The target was the DUF5348 domain-containing protein from Sphingobacteriaceae.

Target sequence: MGLPLRITFDDKDYVYQIVNSKLVGPNTTELELLLNGEKVEIVKDARMVWTLKDGGIVLDPNLVQALGRSVSLRLRM

Starting antibody Fv, numbered sequentially along each chain: VH: QVQLVQSGAEVKKPGASVKVSCKASGYIYIDENLHWVRQAPGQGLEWMGRISFYSGKAKYAPRLQDRVTMTRDTSTSTVYMELSSLRSEDTAVYYCARKDPVDNYIAYWGQGTTVTVSS VL: DVVMTQSPLSLPVTLGQPASISCKSSQSLLNEYGILYLNWFQQRPGQSPRRLIYEASNRDSGVPDRFSGSGSGTDFTLKISRVEAEDVGVYYCMQEIQSPLTFGQGTRLEIK

Co-folded model of the target and the binder:
């Protein structure tokens, strides 16, 4: 389980953790996250846009993109 | 390079209003908040509020919420802070600040705008 | 509001000697996920604040390694292992866990 990491979206603070079973790197296109403790899966498509994988939870698409961007920025450190 | 460039110094009389601008250079992420902090001469730092660049929603410090208004202009990457009913106690340097996009903690500050309120 | 209390408020130091600044919050700055919402800033005379430390202990880019932060919960410390002339200024802790964001009163570091 990855360290808890902070993002802010639309004046709200969120905490996510990367929980992928395989090593995550710059070429990763599927992310398994805990977002405020709730499991969320997101995928990067061919247009480089992050979207929710099927899983029943509903999130603002802009929040999903912000999550994918946050992970991308941190992993390219 | 992240830079915050603020408008110039202002001299105002009691009872007037002042509007200070803060222009952010570079790309603004949709999750950005811009904060305003002021510092009276010889005093510490006081948080005034923040505005979401994405939605335009603001939160204000309770001490100031009846006199402060924050707005943003997405086309120019600029936020504004307006303080009304000025008093001599409002004499201060006014700063804008924003978080670092990687660590998400407040990091970058504008150069400051001096506002002097005198009769 | 979260009250942030710094000590000392005035800190005269001999060049090359260590300095230590305490910051105490009226409530915990540690959230349920283990995130600490505490930063340290330096303000040199006539300048804007500059971030030194984020999340209690992480040095910002370009900050000399003689600066270190530690602590958790309500008690935090900024240390300078060997004070240099350029370190003159006022140091502030700041909490980001809840609105309104609040700062300590500031610690004025001077060379004696």
């Amino acid at each position: 389980m990855g360290l808890p990491l902070r993002i802010t979206f639309d004046d709200k603070d969120y905490v996510y953790q990367i929980v992928n079973s395989k090593l995550v790197g710059p070429n990763t296109t599927e992310l398994e996250l805990l977002l405020n403790g709730e499991k969320v899966e997101i995928v990067k498509d061919a247009r480089m846009v992050w979207t929710l994988k099927d899983g029943g939870i509903v999130l603002d698409p802009n929040l999903v993109q912000a999550l994918g961007r946050s992970v991308s920025l941190r992993l390219r450190m | 390079q992240v830079q915050l460039v603020q408008s110039g110094a202002e001299v105002k009389k009691p009872g007037a209003s002042v509007k200070v601008s803060c222009k952010a250079s570079g790309y603004i992420y949709i999750d950005e908040n811009l904060h305003w902090v002021r510092q009276a001469p010889g005093q510490g730092l006081e948080w005034m509020g923040r505005i979401s660049f994405y939605s335009g929603k603001a939160k204000y410090a309770p001490r100031l919420q009846d006199r402060v208004t924050m707005t943003r202009d997405t086309s120019t990457s600029t936020v504004y802070m307006e303080l009304s009913s000025l008093r001599s106690e409002d004499t201060a340097v006014y700063y804008c600040a924003r978080k670092d996009p990687v660590d998400n903690y407040i990091a970058y500050w504008g150069q400051g705008t001096t506002v002097t309120v005198s009769s | 509001d979260v009250v942030m209390t710094q000590s000392p408020l005035s800190l005269p130091v001999t060049l090359g000697q260590p300095a230590s600044i305490s910051c105490k919050s009226s409530q915990s700055l540690l959230n349920e996920y283990g995130i600490l919402y505490l930063n340290w800033f330096q303000q040199r005379p006539g300048q804007s604040p500059r971030r030194l430390i984020y999340e209690a202990s992480n040095r910002d880019s370009g900050v000399p390694d003689r600066f270190s932060g530690s602590g958790s919960g309500t008690d935090f410390t900024l240390k300078i292992s060997r004070v240099e002339a350029e370190d003159v200024g006022v140091y502030y802790c700041m909490q980001e866990i809840q609105s309104p964001l609040t700062f300590g009163q500031g610690t004025r570091l001077e060379i004696k």

All structures and binding effects here were computed, and would need experiments to confirm them.

The first candidate combined VH p.Asp31Asn and VH p.Asn104His. The aspartate had touched target Phe9 and formed a salt bridge with Arg69; the asparagine had engaged target Arg6 and Ile7. When both mutations were introduced, predicted binding improved, and this became the parent sequence. The salt bridge was lost, but each new residue hydrogen-bonded to the backbone of target Thr8. Those bonds may have outweighed the loss, though this comparison could not divide the credit.

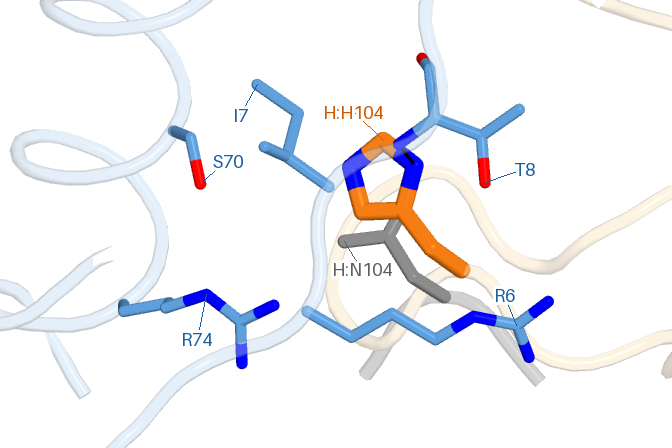
VH p.Asn104His, old side chain gray and new orange, with target Arg6, Ile7 and Thr8 in blue. Only one of the repeated predictions is pictured each time, with dashes for its possible hydrogen bonds; only those that persist from model to model count as bonds in the text.

VL p.Tyr33Arg replaced a tyrosine that lay against target Val15 and Asn36 and hydrogen-bonded to the Asn36 backbone. The prediction was that it weakened binding greatly, so it was dropped. No reliable arrangement of the complex emerged, leaving only the conjecture that a flexible, charged chain substituted poorly for a flat ring.

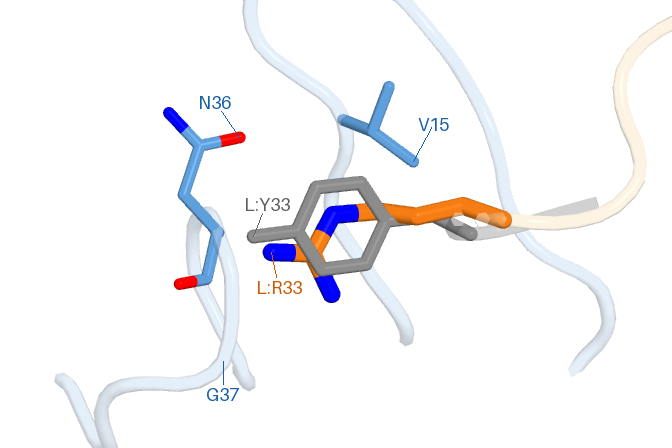
VL p.Tyr33Arg with target Val15, Asn36 and Gly37.

VL p.Tyr33His exchanged the same tyrosine for a smaller ring. The computed verdict for binding was little change, and tyrosine stayed. Histidine still rested on target Val15 and Asn36 without the hydrogen bond, suggesting that ring packing mattered more than the hydroxyl.

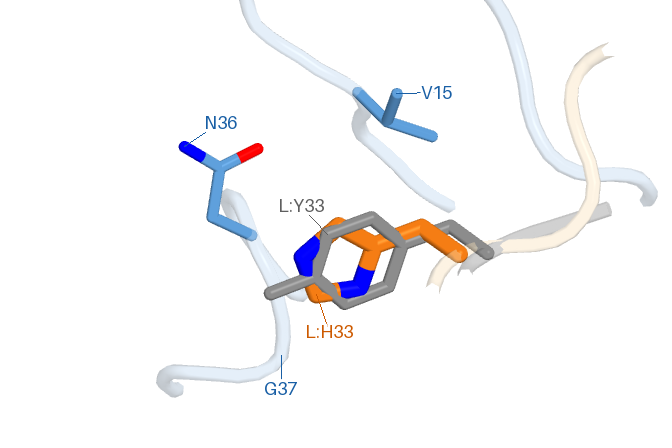
VL p.Tyr33His with target Val15, Asn36 and Gly37.

VH p.Tyr54Thr removed a ring that covered target Phe9, Asp10 and Asn62, with hydrogen bonds to Asp60 and Asn62. The thing to know was that it weakened the modelled interaction, and it was discarded. Threonine only grazed target Asp10, probably being too short to span this patch.

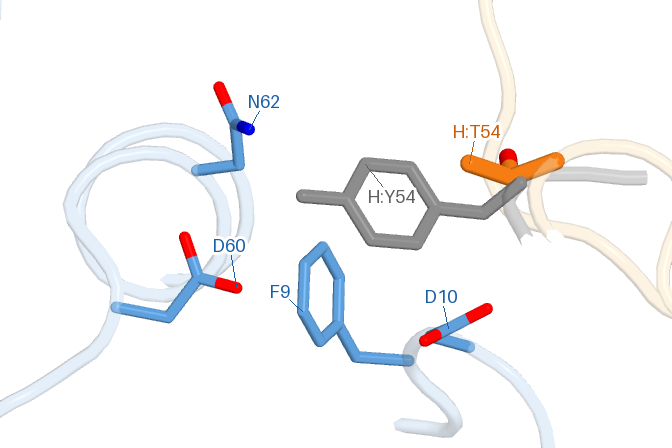
VH p.Tyr54Thr with target Phe9, Asp10, Asp60 and Asn62.

The next candidate paired VH p.Ile30Leu with VH p.Asp103Trp. The isoleucine had brushed target Phe9 and Asn62, and the aspartate target Arg6 and Arg74. When these entered the parent sequence, predicted binding declined sharply, and neither was kept. Tryptophan lay against target Arg74, while VH Val102 lost contact with target Met77. Added bulk, or removing a negative charge near two arginines, could have been responsible.

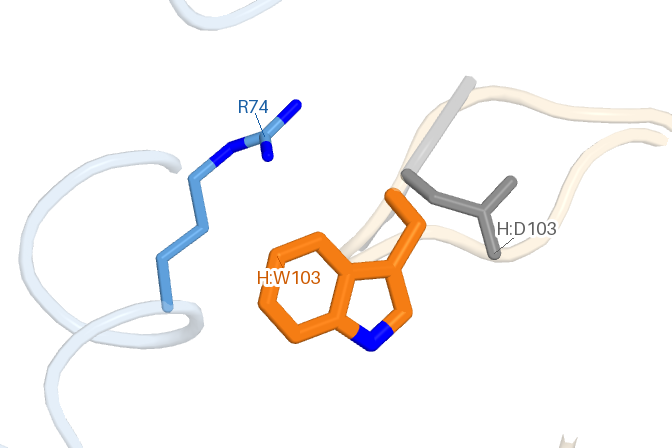
VH p.Asp103Trp with target Arg74.

VH p.Tyr105Phe took the hydroxyl off a ring resting on target Arg6. The estimate was that binding stayed about the same, so the parent sequence stood. Phenylalanine preserved that contact, implying that the hydroxyl contributed little.

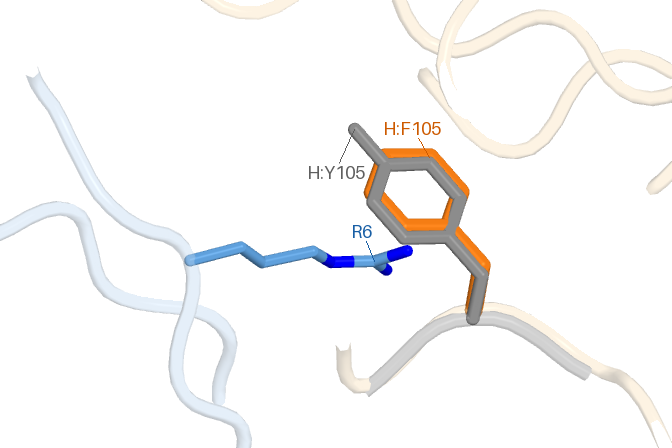
VH p.Tyr105Phe with target Arg6.

VH p.Tyr29Gly and VH p.Tyr54Arg replaced two tyrosines, one skimming target Leu73 and the other covering target Phe9, Asp10 and Asn62. The predicted verdict for binding was impairment, and the pair was dropped. Glycine made no lasting contact. Arginine formed a salt bridge with target Asp10, but VH Ser52 and Ser55 lost their hydrogen bonds to that aspartate. The new charge pair apparently could not repay the lost rings and bonds.

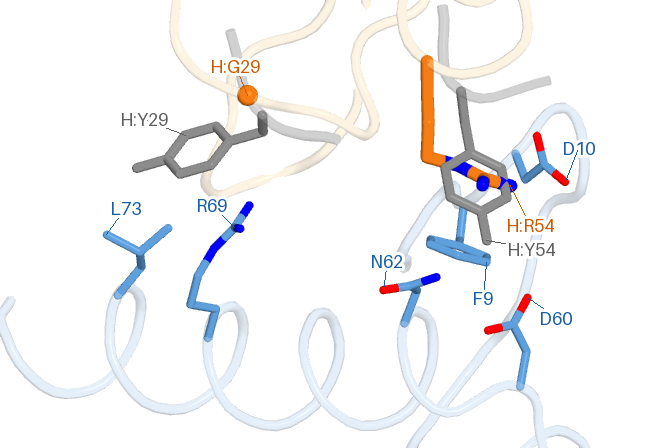
VH p.Tyr54Arg and VH p.Tyr29Gly with target Phe9, Asp10, Asn62 and Leu73.

VH p.Ser52Asn came with VL p.Asn31Val. The serine had hydrogen-bonded to target Asp10, while the asparagine scarcely reached target Val15. The main point was that the pair greatly weakened the predicted interaction, and it was rejected. The complex could not be modelled with confidence, so crowding around target Asp10 remained only a possible explanation.

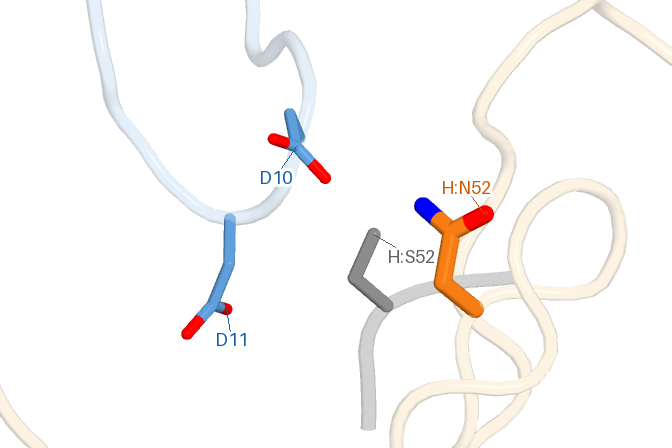
VH p.Ser52Asn with target Asp10 and Asp11.

VL p.Glu96Asp shortened a side chain that lay along target Arg6 and formed a salt bridge with it. When this mutation was introduced, predicted binding improved, giving a new parent sequence. Aspartate kept the salt bridge without the packing. A shorter chain may have given up less freedom on binding, but the contacts alone did not explain the gain.

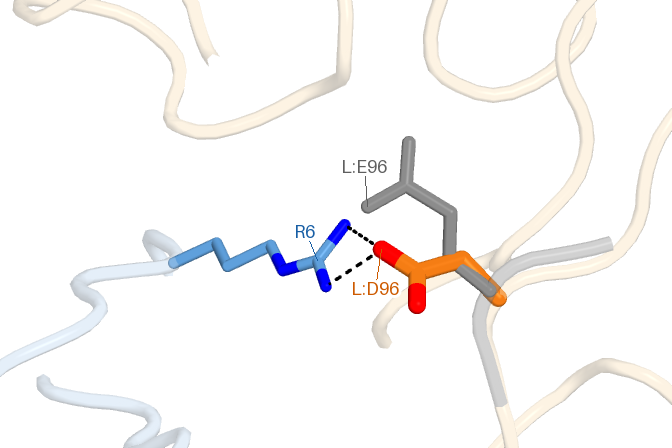
VL p.Glu96Asp with target Arg6.

VH p.Tyr27Ser accompanied VH p.Val102Met. The tyrosine had leaned on target Arg69; the valine had touched target Leu73 and made a backbone hydrogen bond to Arg74. Binding was expected to be essentially unchanged, and neither was adopted. Serine had no stable contact, while methionine kept valine's interactions and added packing against target Arg74. Loss and gain may have cancelled.

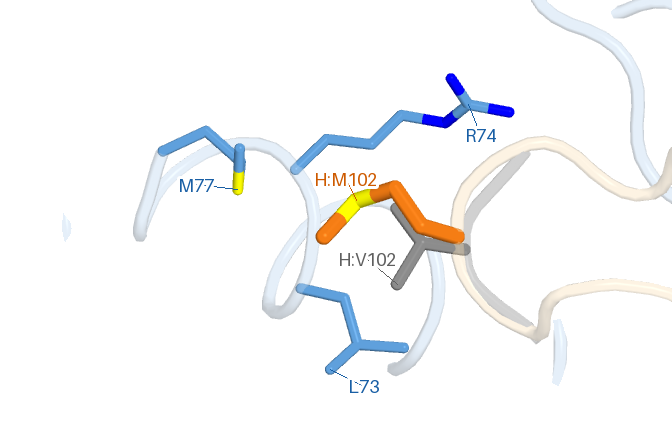
VH p.Val102Met with target Leu73, Arg74 and Met77.

VH p.Ser52Ile and VH p.Ser55Ile replaced both serines that hydrogen-bonded to target Asp10. The computed verdict for binding was severe impairment, so the serines stayed. The isoleucines still reached that aspartate without bonding to it, and VH Tyr54 lost its hold on target Asn62. Surrounding a carboxylate with hydrocarbon probably displaced water without supplying replacement hydrogen bonds.

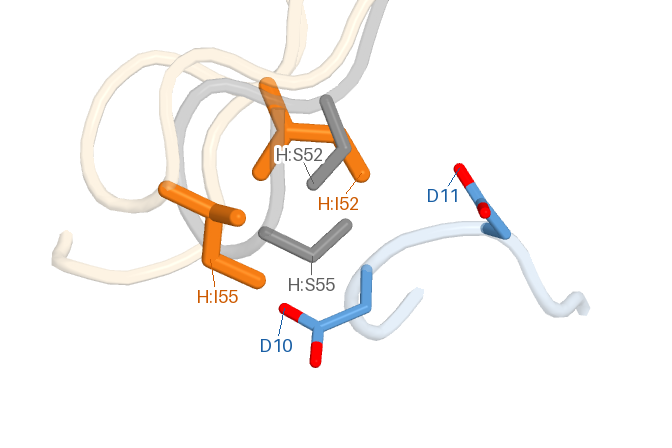
VH p.Ser52Ile and VH p.Ser55Ile with target Asp10 and Asp11.

VH p.Asn31Asp restored the starting residue where asparagine now rested on target Phe9. The thing to note was that it left the predicted interaction much as it was, and asparagine remained. Aspartate made the same contact. This hinted that VH p.Asn104His had supplied most of the first candidate's gain, although the background had since changed.

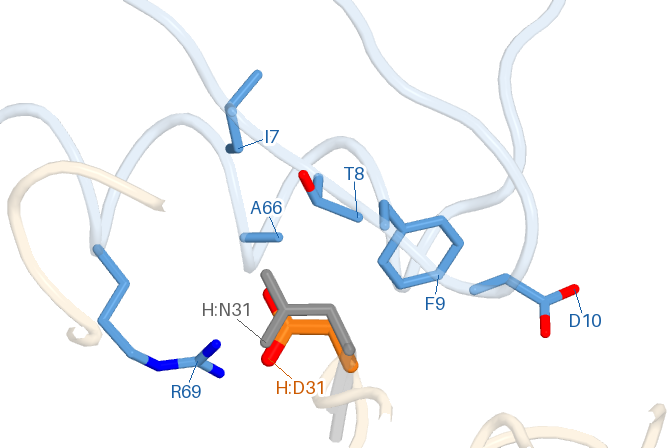
VH p.Asn31Asp with target Thr8, Phe9 and Arg69.

VH p.Tyr105Ser was combined with VL p.Asn31Asp. The tyrosine had lain against target Arg6, and the asparagine had grazed target Val15. When both were introduced, predicted binding improved, and both joined the parent sequence. Serine hydrogen-bonded to target Arg6, while aspartate remained peripheral. Target Asp13 gained a salt bridge with VH Lys99 and lost its hydrogen bond with VL Tyr37. The smaller residue may have allowed better polar pairing, but neither mutation was tested alone.

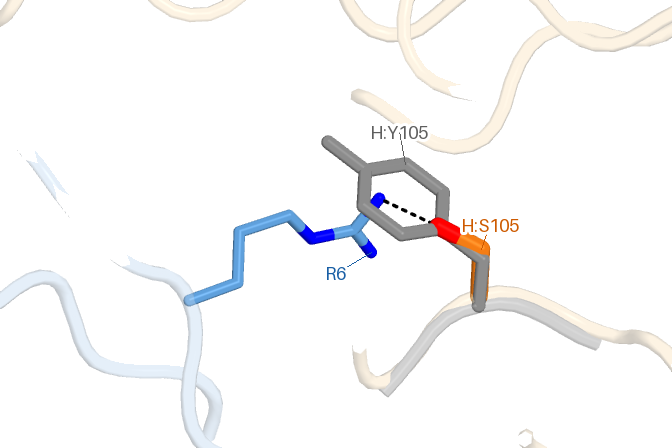
VH p.Tyr105Ser with target Arg6.

VH p.Asn33Thr and VH p.Val102Ile came next. The asparagine had hydrogen-bonded to the backbone of target Asp10, and the valine had contacted target Leu73 and Arg74. The prediction was that binding hardly moved, so neither was carried forward. Threonine only brushed target Thr8 and Asp10, while isoleucine retained the Leu73 contact and the backbone bond to Arg74. The asparagine's bond therefore seemed dispensable.

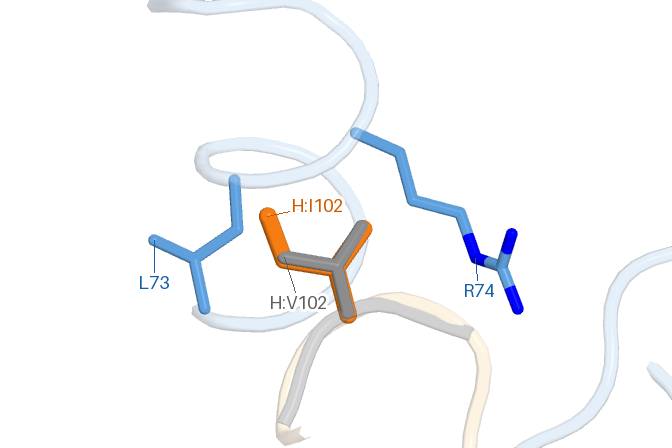
VH p.Val102Ile with target Leu73 and Arg74.

VH p.Ser55Asn was paired with VH p.His104Ser. The serine had bonded to target Asp10; the histidine had lain across target Arg6 and Ile7 and bonded to the Thr8 backbone. The modelled verdict for binding was major impairment, and the pair was discarded. Asparagine kept the bond to target Asp10, though VH Tyr54 lost its packing there. The new serine held target Arg6 but missed Ile7 and Thr8. Its short reach was a plausible cause, as was disturbance around target Asp10.

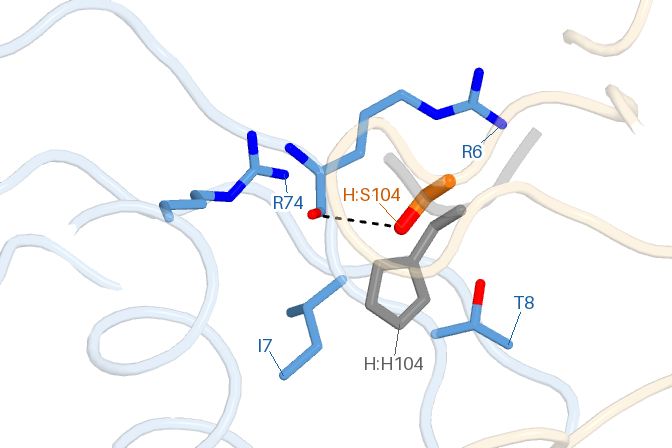
VH p.His104Ser with target Arg6, Ile7 and Thr8.

VH p.Phe53Tyr and VL p.Leu101Tyr changed residues with no persistent target contact. The point here was that they left the computed interaction roughly unchanged, and the parent sequence stood. Only the VL tyrosine reached the target, skimming Asp13, probably too lightly to matter.

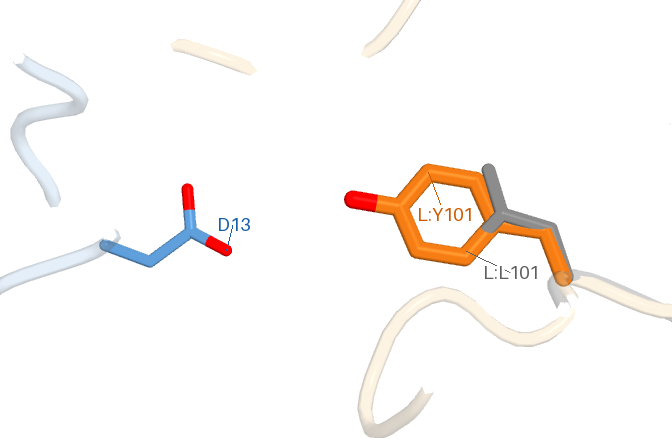
VL p.Leu101Tyr with target Asp13.

VH p.Ile30Leu returned alongside VH p.Leu34Phe. The isoleucine had grazed target Asn62, and the leucine had no regular contact. When these were introduced, predicted binding held steady, and neither was kept. Neither new residue consistently touched the target. This tolerance pointed to VH p.Asp103Trp as the likelier cause of the earlier pair's decline.

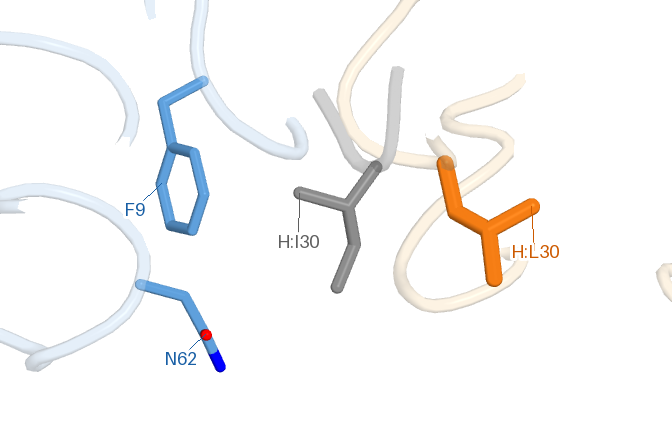
VH p.Ile30Leu with target Phe9 and Asn62.

VH p.Asn33Thr was combined with VH p.His104Gln, replacing residues bonded to the backbones of target Asp10 and Thr8, respectively. The estimate was that binding stayed about level, so the parent sequence was retained. Threonine again made only glancing contacts. Glutamine lost the backbone bond to target Arg6 but preserved packing on Arg6 and Ile7 and the Thr8 bond, suggesting that reach and hydrogen bonding mattered more than a ring.

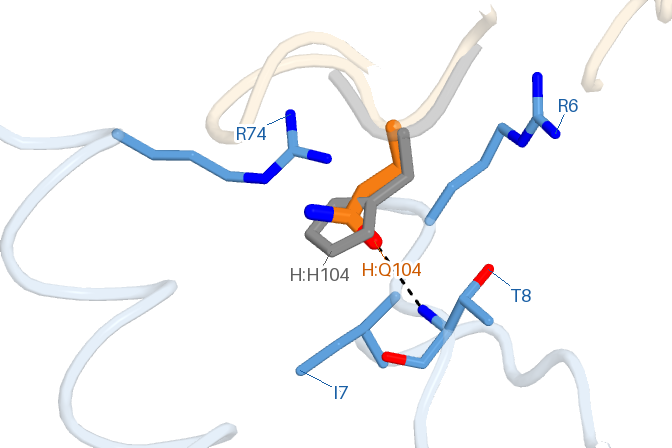
VH p.His104Gln with target Arg6, Ile7 and Thr8.

The best design carried VH p.Asp31Asn, p.Asn104His and p.Tyr105Ser, with VL p.Asn31Asp and p.Glu96Asp. It had a confidently modelled interface and was predicted to bind far better than the starting antibody.

Final sequence: VH: QVQLVQSGAEVKKPGASVKVSCKASGYIYINENLHWVRQAPGQGLEWMGRISFYSGKAKYAPRLQDRVTMTRDTSTSTVYMELSSLRSEDTAVYYCARKDPVDHSIAYWGQGTTVTVSS VL: DVVMTQSPLSLPVTLGQPASISCKSSQSLLDEYGILYLNWFQQRPGQSPRRLIYEASNRDSGVPDRFSGSGSGTDFTLKISRVEAEDVGVYYCMQDIQSPLTFGQGTRLEIK

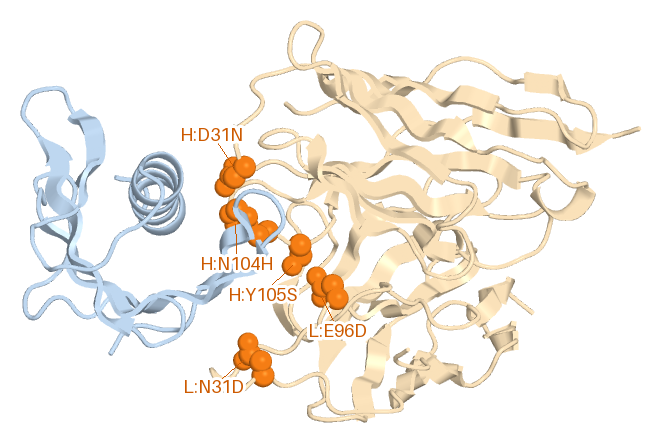
The final complex, target pale blue and antibody pale orange, with mutated side chains as orange spheres.

Overall, the predictions favored close polar pairing along the target stretch from Arg6 to Asp13. Around target Arg6 and Thr8, that meant a short acid at VL 96 and a polar residue with sufficient reach, histidine or glutamine, at VH 104. Serine at VH 105 was favored together with aspartate at VL 31. Around target Asp10, it meant small hydrogen-bond donors at VH 52 and 55, with tyrosine at VH 54. On the flanks, the models favored a ring at VL 33 against target Val15 and Asn36, and accepted valine, isoleucine or methionine at VH 102 beside target Leu73. They argued against hydrophobic replacements for the serines bonded to target Asp10, against losing the ring at VH 54 or VL 33, and, less certainly, against tryptophan at VH 103 or serine at VH 104.